# Fitting a minibinder to a GCN5-related N-acetyltransferase

A phenylalanine on one strand of this bacterial GCN5-related N-acetyltransferase offers a binder both a ring to lean on and a backbone to hydrogen-bond with. The site also takes in a hydrophobic helical patch and loops bearing charged side chains.

Target sequence: MMNPNFPITTPRLQIRPVIESDAEFVLALHLSPGWLAYIGDRGVRDLETAKRYIQDGPLRSYAQHGFGLWVVVLEKTGNPIGLCGLLKRDYLDAPDLGFAFLPEFQKMGYGFEAASAVLGYAERELGLERILATTLPHNIASIQLLEKLGFRFRSNLKLEKEASELKLYEKSEG

Starting minibinder, 82 residues: GEEELKELVKDVDGEELSYLIGQVAIYVLKEYPGITKEEFIEKLKEFFPKASDEEIEFIADIFMKHKEKYGDNPDENIQAYI

Computed backbone of the complex, before any changes:
Amino acid sequence: MMNPNFPITTPRLQIRPVIESDAEFVLALHLSPGWLAYIGDRGVRDLETAKRYIQDGPLRSYAQHGFGLWVVVLEKTGNPIGLCGLLKRDYLDAPDLGFAFLPEFQKMGYGFEAASAVLGYAERELGLERILATTLPHNIASIQLLEKLGFRFRSNLKLEKEASELKLYEKSEG
Amino acid sequence: GEEELKELVKDVDGEELSYLIGQVAIYVLKEYPGITKEEFIEKLKEFFPKASDEEIEFIADIFMKHKEKYGDNPDENIQAYI
């Protein structure tokens, strides 16, 4: 897949594919309390395991689907601050939006800015008419962001081998 | 309450531990604002008797360091999303 459309640019951000040199950022993100509590421990502990995550997660997704989690970079500094993108899960019938930001870059409007840009890209460049999202029921900040982005609650979702139900949200063209 | 939460999670093992320990960590730090790291570890072990000491200590270290740096606000986190 050619990437004539990257980076996706917003007033404060650039969004681009993850590369292996992002491993230090990926490690820092995976070791944050929000990641651990709301996504879960993926076993990323050092640069070696962070690089393995990059290969097995985002890079594999790009090869398989033409999309995945992308890195969100501050325009001013060039520093990665989060991940935002699309995922394809076997148990969902449409791609779903994912995002995670380092603690020091939350509550600054970056989540909305990045996700709005990703959703626009999904519609205009990928032709996607339905985007889903799942979140833990008590992740109030993520629920509020999804609602602000125009997602609407659809149902609870119980996955095998999961103790908690997820909330399933959908955004579709009206 | 606390005893209800302990009962809910006491038998959890496997993949669900990957995020439930973190969620309970948020609860404990909110309920016990002056807790020490050693007390925090012991409290988490009460909730998760099947979790390894290594996993409990890993979570405790991360959350205590975050509390020292930012205060107790991980529950206002816009992360993410599986």
């Amino acid at each position: 897949m050619m990437n004539p459309n990257f980076p996706i640019t917003t007033p404060r951000l650039q969004i681009r594919p993850v590369i292996e040199s992002d491993a230090e950022f990926v490690l820092a993100l995976h070791l944050s309390p929000g990641w651990l509590a709301y996504i879960g421990d993926r076993g990323v502990r050092d640069l070696e395991t962070a690089k393995r995550y990059i290969q097995d997660g985002p890079l594999r997704s790009y090869a398989q689907h033409g999309f995945g989690l992308w890195v969100v970079v501050l325009e001013k500094t060039g520093n990665p601050i989060g991940l935002c993108g699309l995922l394809k899960r076997d148990y969902l019938d449409a791609p779903d939006l994912g995002f995670a930001f380092l603690p020091e870059f939350q509550k600054m409007g970056y989540g909305f800015e990045a996700a709005s840009a990703v959703l626009g890209y999904a519609e205009r460049e990928l032709g996607l008419e339905r985007i889903l999202a799942t979140t833990l029921p008590h992740n109030i900040a993520s629920i509020q962001l999804l609602e602000k982005l125009g997602f609407r609650f659809r149902s609870n979702l119980k996955l095998e081998k999961e103790a908690s139900e997820l909330k399933l949200y959908e955004k579709s063209e009206g | 309450g606390e005893e209800e939460l302990k009962e809910l999670v006491k038998d959890v093992d496997g993949e669900e531990l990957s995020y439930l320990i973190g969620q309970v960590a948020i609860y404990v730090l909110k309920e016990y604002p002056g807790i020490t790291k050693e007390e925090f570890i012991e409290k988490l072990k009460e909730f998760f008797p099947k979790a390894s000491d290594e996993e409990i200590e890993f979570i405790a270290d991360i959350f205590m360091k975050h509390k020292e740096k930012y205060g107790d606000n991980p529950d206002e986190n816009i992360q993410a999303y599986i």

Initially, the binder's C-terminal tail pairs with that phenylalanine, Phe99, through the backbone of Ala80. Binder helix 4 covers target Leu31, Pro33 and Leu36, while helix 2 meets target Ala37, Asp41 and His138. Each step makes substitutions in the incumbent, the best design so far. All structures and outcomes here are computed predictions, and none is a laboratory measurement.

## Step 1: Q79E

In the binder's tail, Gln79 touches target Gly34 and Ala100, and its backbone hydrogen-bonds to Asn139 and Ser142. With glutamate here, predicted affinity is higher, and Q79E is kept.

Glu79 lies against target Ala141 and Leu145, and binder Tyr81 takes over the pairing with Phe99. No salt bridge appears, so the benefit may come from reseating the tail.

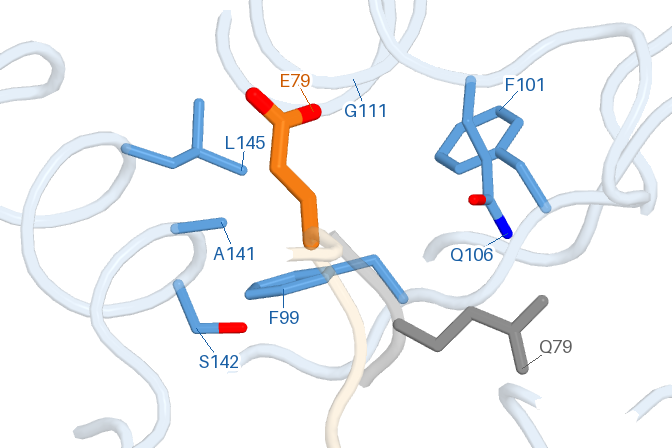
Q79E, with the old side chain gray, the new one orange and target residues, including Phe99, Ala141 and Leu145, blue. Dashes in these pictures mark polar contacts in a single prediction; the text follows the consensus of the predictions, so the two can differ.

## Step 2: G22A/A80G/Y81I/I82N

Binder Gly22 grazes target Ala37. In the tail, Ala80 touches target Ala100, Tyr81 pairs with Phe99, and Ile82 nestles against Trp35 and Ile39. Predicted affinity is about the same, so the incumbent stays.

The pose shifts, but Ile81 preserves the backbone pairing and Asn82 still reaches Trp35 and Ile39, which may explain the tolerance.

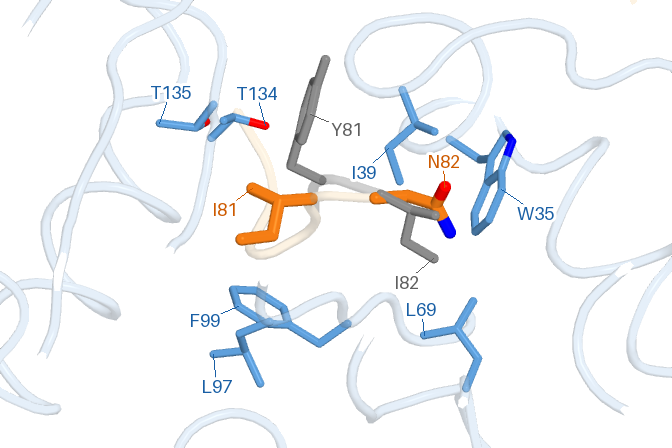
Y81I and I82N among target residues including Trp35, Ile39, Phe99 and Thr135.

## Step 3: L8R/L17V/P74F/A80G

Binder Leu8 and Leu17 have no lasting partners, while Pro74 rests on target Pro33 and Ala80 on target Ala100. The modelled interface improves, and all four substitutions carry forward.

In a shifted pose, Val17 meets target Glu162. Binder Ile82 now pairs with Phe99, and Tyr81 hydrogen-bonds to target Phe101 and Gln106. Flexible Gly80 may let the tail settle this way, though its contribution is not isolated.

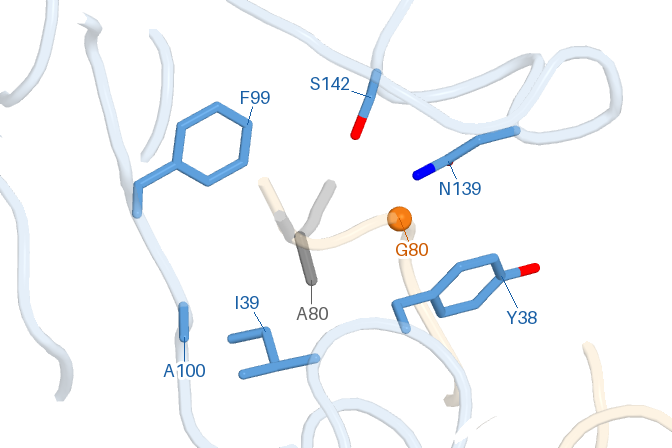
A80G with target Phe99, Ala100, Asn139 and Ser142.

## Step 4: Y32N/F58K/I78L/Y81L

Binder Tyr32 has no stable contact, and Phe58 covers target Leu31, Leu36 and Arg45. In the tail, Ile78 touches target Pro33 and Tyr38, and Tyr81 sits among Trp35, Ile39 and Phe101. Predicted affinity is much lower, and the set is dropped.

Lys58 gives up the leucine contacts and brings positive charge near Arg45, a plausible penalty. Leu81 also moves to target Phe99, so the cause may be shared.

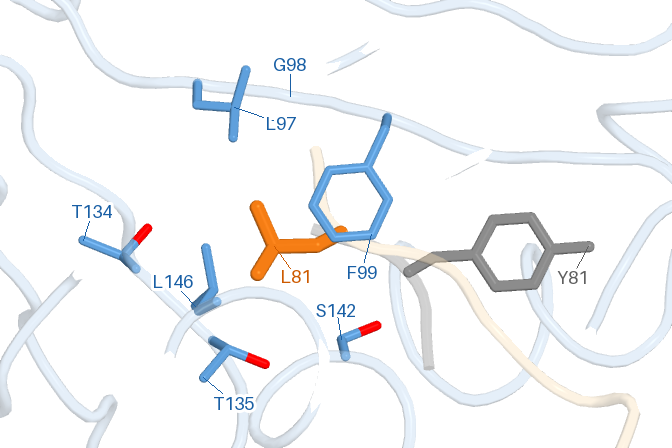
Y81L beside target Phe99, Thr134, Thr135 and Leu146.

## Step 5: Q23W/F63G/Y70N/I78L

On helix 2, Gln23 hydrogen-bonds to target Ala37 and His138. Binder Phe63 and Ile78 both touch target Pro33, while Tyr70 only brushes Pro103 and Glu104. The modelled interface deteriorates sharply, leaving the incumbent in place.

The variant cannot be placed reliably, so its contacts offer no explanation. Losing glutamine's hydrogen bonds and putting glycine into helix 4 are both possible causes.

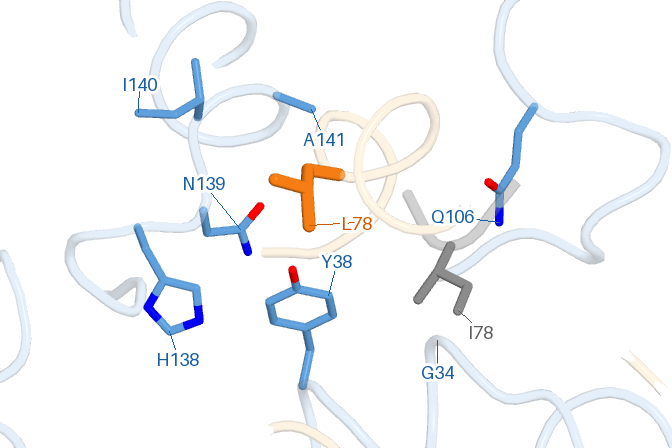
I78L laid onto the earlier design's pose, near target Gly34, Tyr38 and Gln106.

## Step 6: Y19N/F58W/G80I/I82Y

Binder Tyr19 contacts target Tyr38, Leu136 and Glu162, and Phe58 covers the leucine patch. Gly80 makes little contact, while Ile82 pairs with target Phe99. This combination is expected to reduce affinity greatly and is discarded.

Asn19 retains only target Ala37, Ile80 occupies surface that Tyr81 used, and Tyr82 leaves the strand for target Arg89. Trp58 still covers the patch, which suggests trouble in the tail or helix 2.

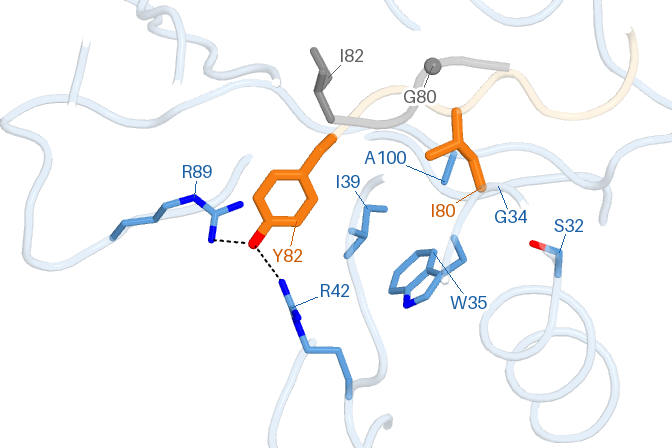
I82Y and G80I with target Trp35, Ile39, Arg89 and Ala100.

## Step 7: I59W

Ile59, on binder helix 4, leans against target Leu36. Tryptophan makes predicted affinity much lower, so isoleucine stays.

The indole reaches target Leu31, Asp41 and Arg45 as well, but the binder shifts, and its Tyr19 loses target Ala37 and Tyr38. The ring probably needs more room than the pose allows, buying local contact at a cost elsewhere.

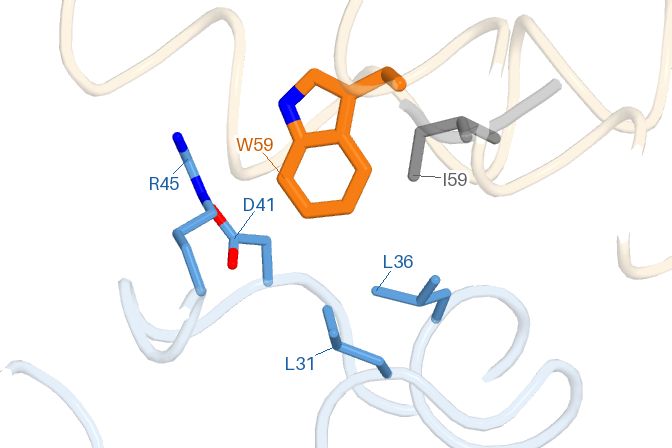
I59W beside target Leu31, Leu36, Asp41 and Arg45.

## Step 8: Y81H

Binder Tyr81 lies against target Trp35, Tyr38 and Ile39, hydrogen-bonding to Gln106 and the Phe101 backbone. Histidine leaves predicted affinity essentially unchanged and is not adopted.

His81 takes the Phe99 pairing from binder Ile82 and hydrogen-bonds to target Leu97, Thr134 and Ser142. The tail seems to have an alternative seat, where new polar contacts compensate for those surrendered.

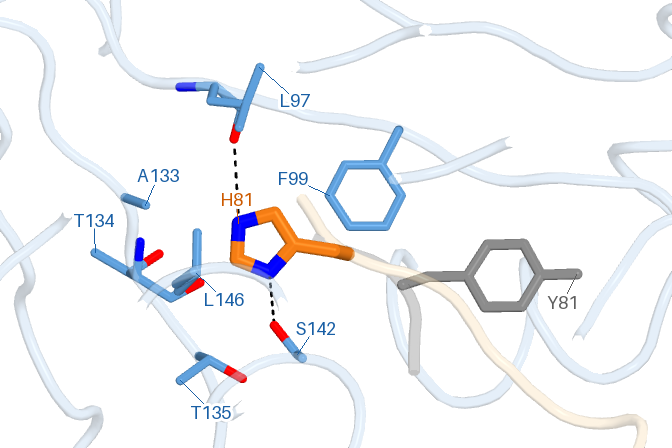
Y81H with target Leu97, Phe99, Thr134 and Ser142.

## Step 9: E76S

Glu76, in a binder loop, only skims target Gln106 and Lys107. The modelled interface is of similar quality with serine, and the incumbent stands.

Ser76 hardly reaches Lys107 either, suggesting that this side chain contributes little in the current pose.

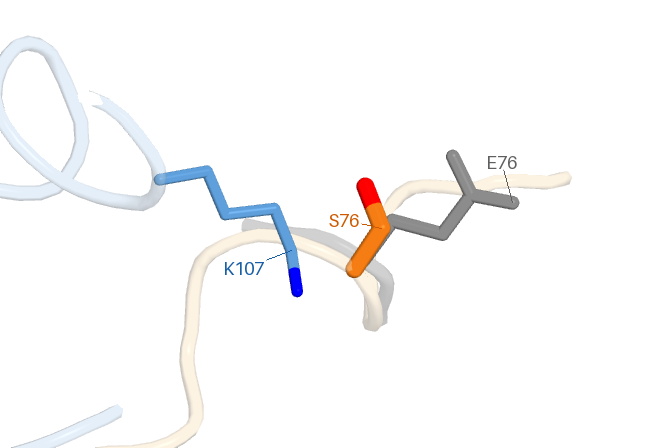
E76S next to target Lys107.

## Step 10: F58M/I62L/F63H/E79D

Binder Phe58, Ile62 and Phe63 together cover target Leu31, Pro33 and Leu36, while the Glu79 backbone hydrogen-bonds to target Gln106. Predicted affinity is far lower, and none of the substitutions is kept.

No dependable pose emerges. Reshaping so much of helix 4's hydrophobic face may spoil its fit, but the shorter acid in the tail could also matter.

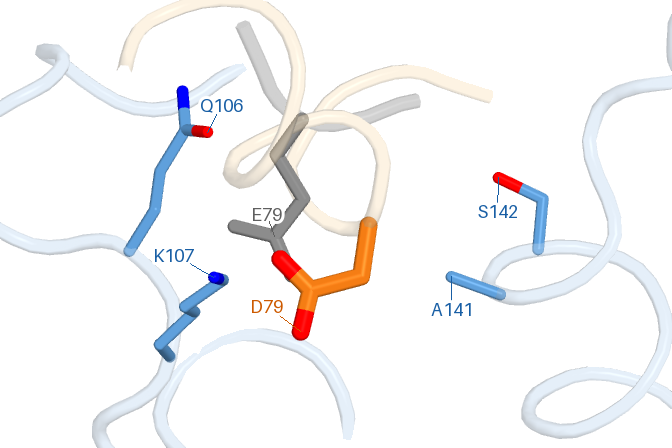
E79D with target Gln106, Lys107, Ala141 and Ser142.

## Step 11: E16Q/E42K/E55Q/F63I

Binder Glu16 and Glu42 lack regular partners. Glu55 forms a salt bridge with target Arg45 but also lies near acidic Asp41, and Phe63 touches target Pro33, Leu36 and Ala37. The set is expected to enhance affinity and becomes part of the incumbent.

Gln55 hydrogen-bonds to Asp41, while Ile63 keeps only Pro33. Trading repulsion for a hydrogen bond is an appealing explanation, although the four substitutions are not tested separately.

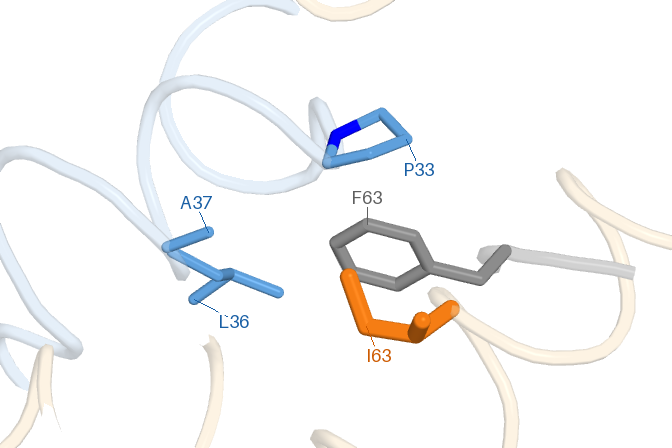
F63I beside target Pro33, Leu36 and Ala37.

## Step 12: Q23V/F58W/I63L/Y81L

Binder Gln23 bridges target Ala37 and His138, Phe58 and Ile63 rest on the helical patch, and Tyr81 hydrogen-bonds to target Phe101 and Gln106. Here the modelled interface deteriorates badly, and the incumbent is retained.

Val23 cannot supply glutamine's hydrogen bonds, Trp58 loses target Leu36, and Leu81 moves to Phe99 without the polar side chain histidine brought there. Several losses probably add up.

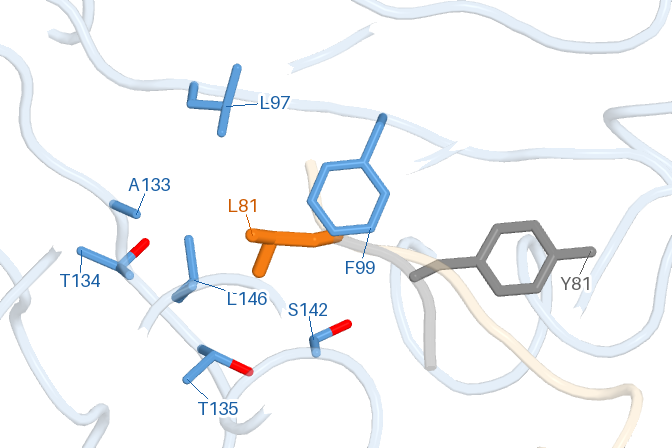
Y81L among target Leu97, Phe99, Thr135 and Leu146.

## Step 13: Q16K/S18K/Q23T/I82V

Binder Gln16 sits at the interface's fringe. Ser18 hydrogen-bonds to target Asp41, Gln23 to Ala37 and His138, and the Ile82 backbone to Phe99. The variant's predicted affinity is much lower, so it is set aside.

Thr23 keeps Ala37 but misses His138, and Val82 loses the strand pairing. Both shorter side chains may fit less well, though the added lysines cannot be excluded as causes.

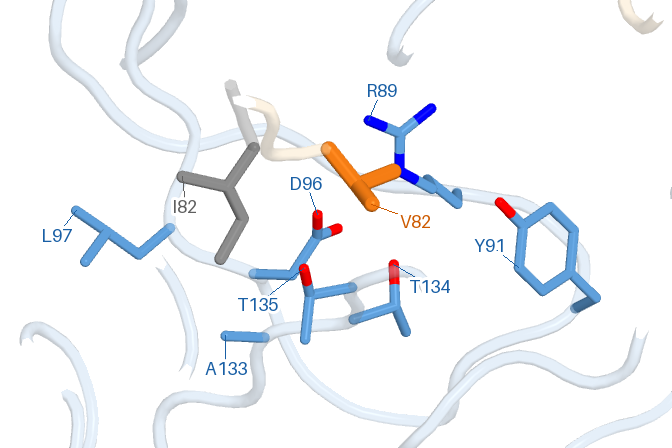
I82V with target Arg89, Tyr91, Leu97 and Thr134.

## Step 14: V17S/L20D/Q55D/I82N

Binder Val17 and Leu20 lie along the target stretch from Leu159 to Ser164. Gln55 hydrogen-bonds to target Asp41, and Ile82 fits against Phe99, Ala133 and Leu146. These substitutions are expected to reduce affinity substantially and go no further.

Asp55 regains the salt bridge to target Arg45 but again confronts Asp41, while Asn82 leaves the strand. Repulsion and lost hydrophobic contact may both contribute.

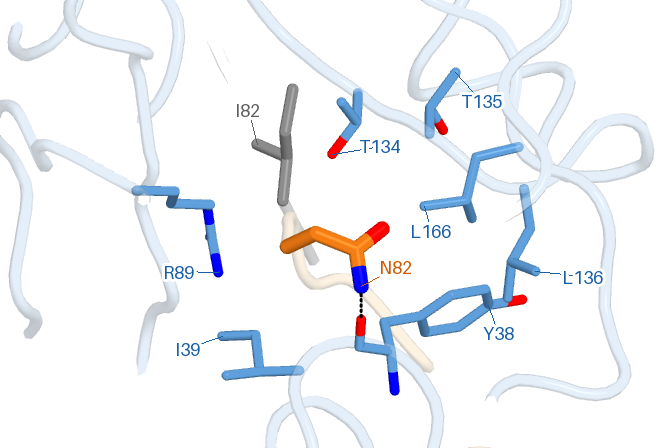
I82N with target Tyr38, Ile39, Arg89 and Thr134.

## Step 15: Y19K/L20V/Q23Y/Y81E

On helix 2, Tyr19 and Leu20 touch target Ser164, and Gln23 bonds to Ala37 and His138. In the tail, Tyr81 engages target Phe101 and Gln106. The modelled interface deteriorates severely, so the incumbent remains.

Lys19 gains a salt bridge to target Glu162, but Tyr23 loses glutamine's hydrogen bonds, Val20 makes little contact, and Glu81 moves to Phe99. The new charge pair apparently cannot offset the other changes.

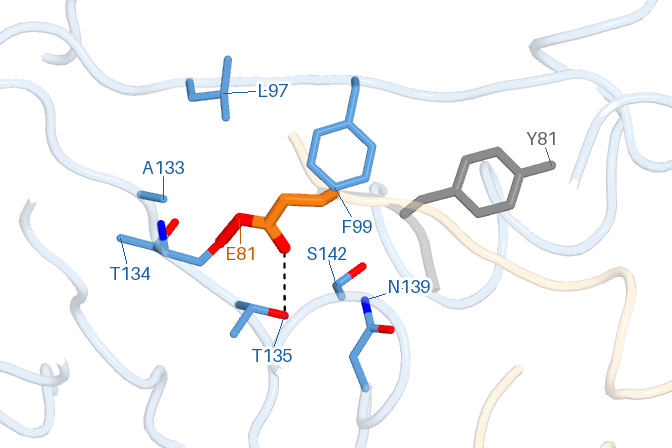
Y81E beside target Phe99, Thr135, Asn139 and Ser142.

## Step 16: I82N

Binder Ile82 pairs with the backbone of target Phe99 and sits against Ala133, Thr134 and Leu146. With asparagine, predicted affinity is lower, and isoleucine is retained.

The pose shifts, Asn82 turns to target Tyr38 and Arg89, and binder Tyr81 inherits the pairing. This seat seems to prefer a hydrophobic side chain. Step 2 may tolerate Asn82 because residue 81 already holds the seat there.

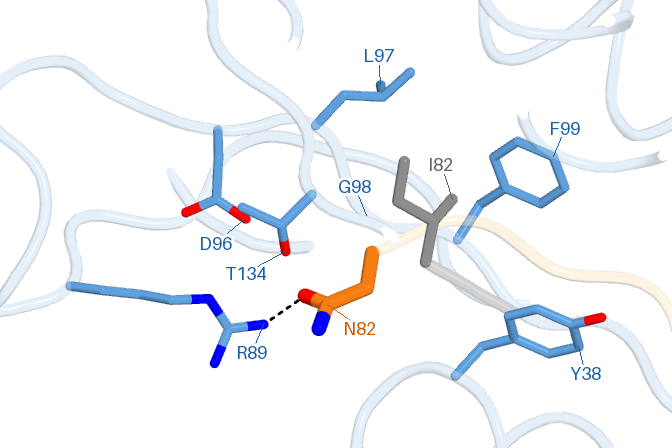
I82N among target Tyr38, Arg89, Phe99 and Thr134.

## The resulting design

The best design combines steps 1, 3 and 11 as L8R/E16Q/L17V/E42K/E55Q/F63I/P74F/Q79E/A80G. Its predicted affinity is much higher than the starting design's, and its interface is modelled with confidence.

Final sequence: GEEELKERVKDVDGEQVSYLIGQVAIYVLKEYPGITKEEFIKKLKEFFPKASDEQIEFIADIIMKHKEKYGDNFDENIEGYI

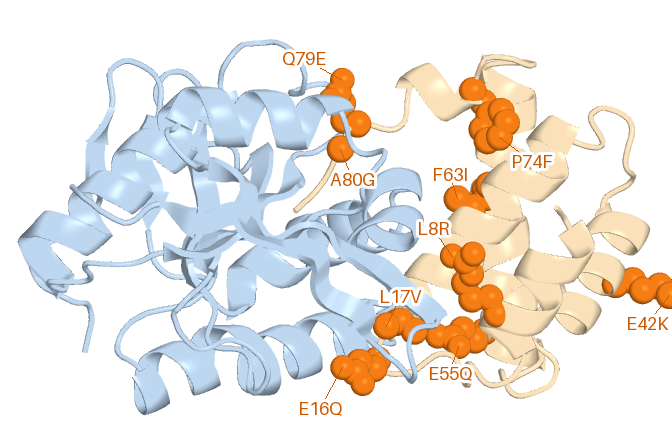
The whole final complex, with the target pale blue, the binder pale orange and side chains that differ from the start as orange spheres.

## What this target wants

The predictions favor a tail that pairs its backbone with target Phe99 and sets a hydrophobic side chain, here Ile82, against Leu146. Glu79 helps on its own, and Gly80 may supply useful flexibility. Binder Tyr81 adds an aromatic ring and hydrogen bonds, with histidine a comparable alternative.

On helix 4, they favor hydrophobic Phe58, Ile62 and Ile63 over target Leu31, Pro33 and Leu36, with neutral Gln55 facing target Asp41. On helix 2, the best model uses Tyr19 for broad contact and Gln23 to bridge target Ala37 and His138. These preferences are less certain because they come from grouped substitutions.

The clearest things to avoid are tryptophan at binder position 59 and asparagine at 82 when that residue holds the strand. More tentatively, the predictions disfavor like charges beside target Asp41 or Arg45, and replacements that sacrifice the hydrogen bonds of binder Gln23.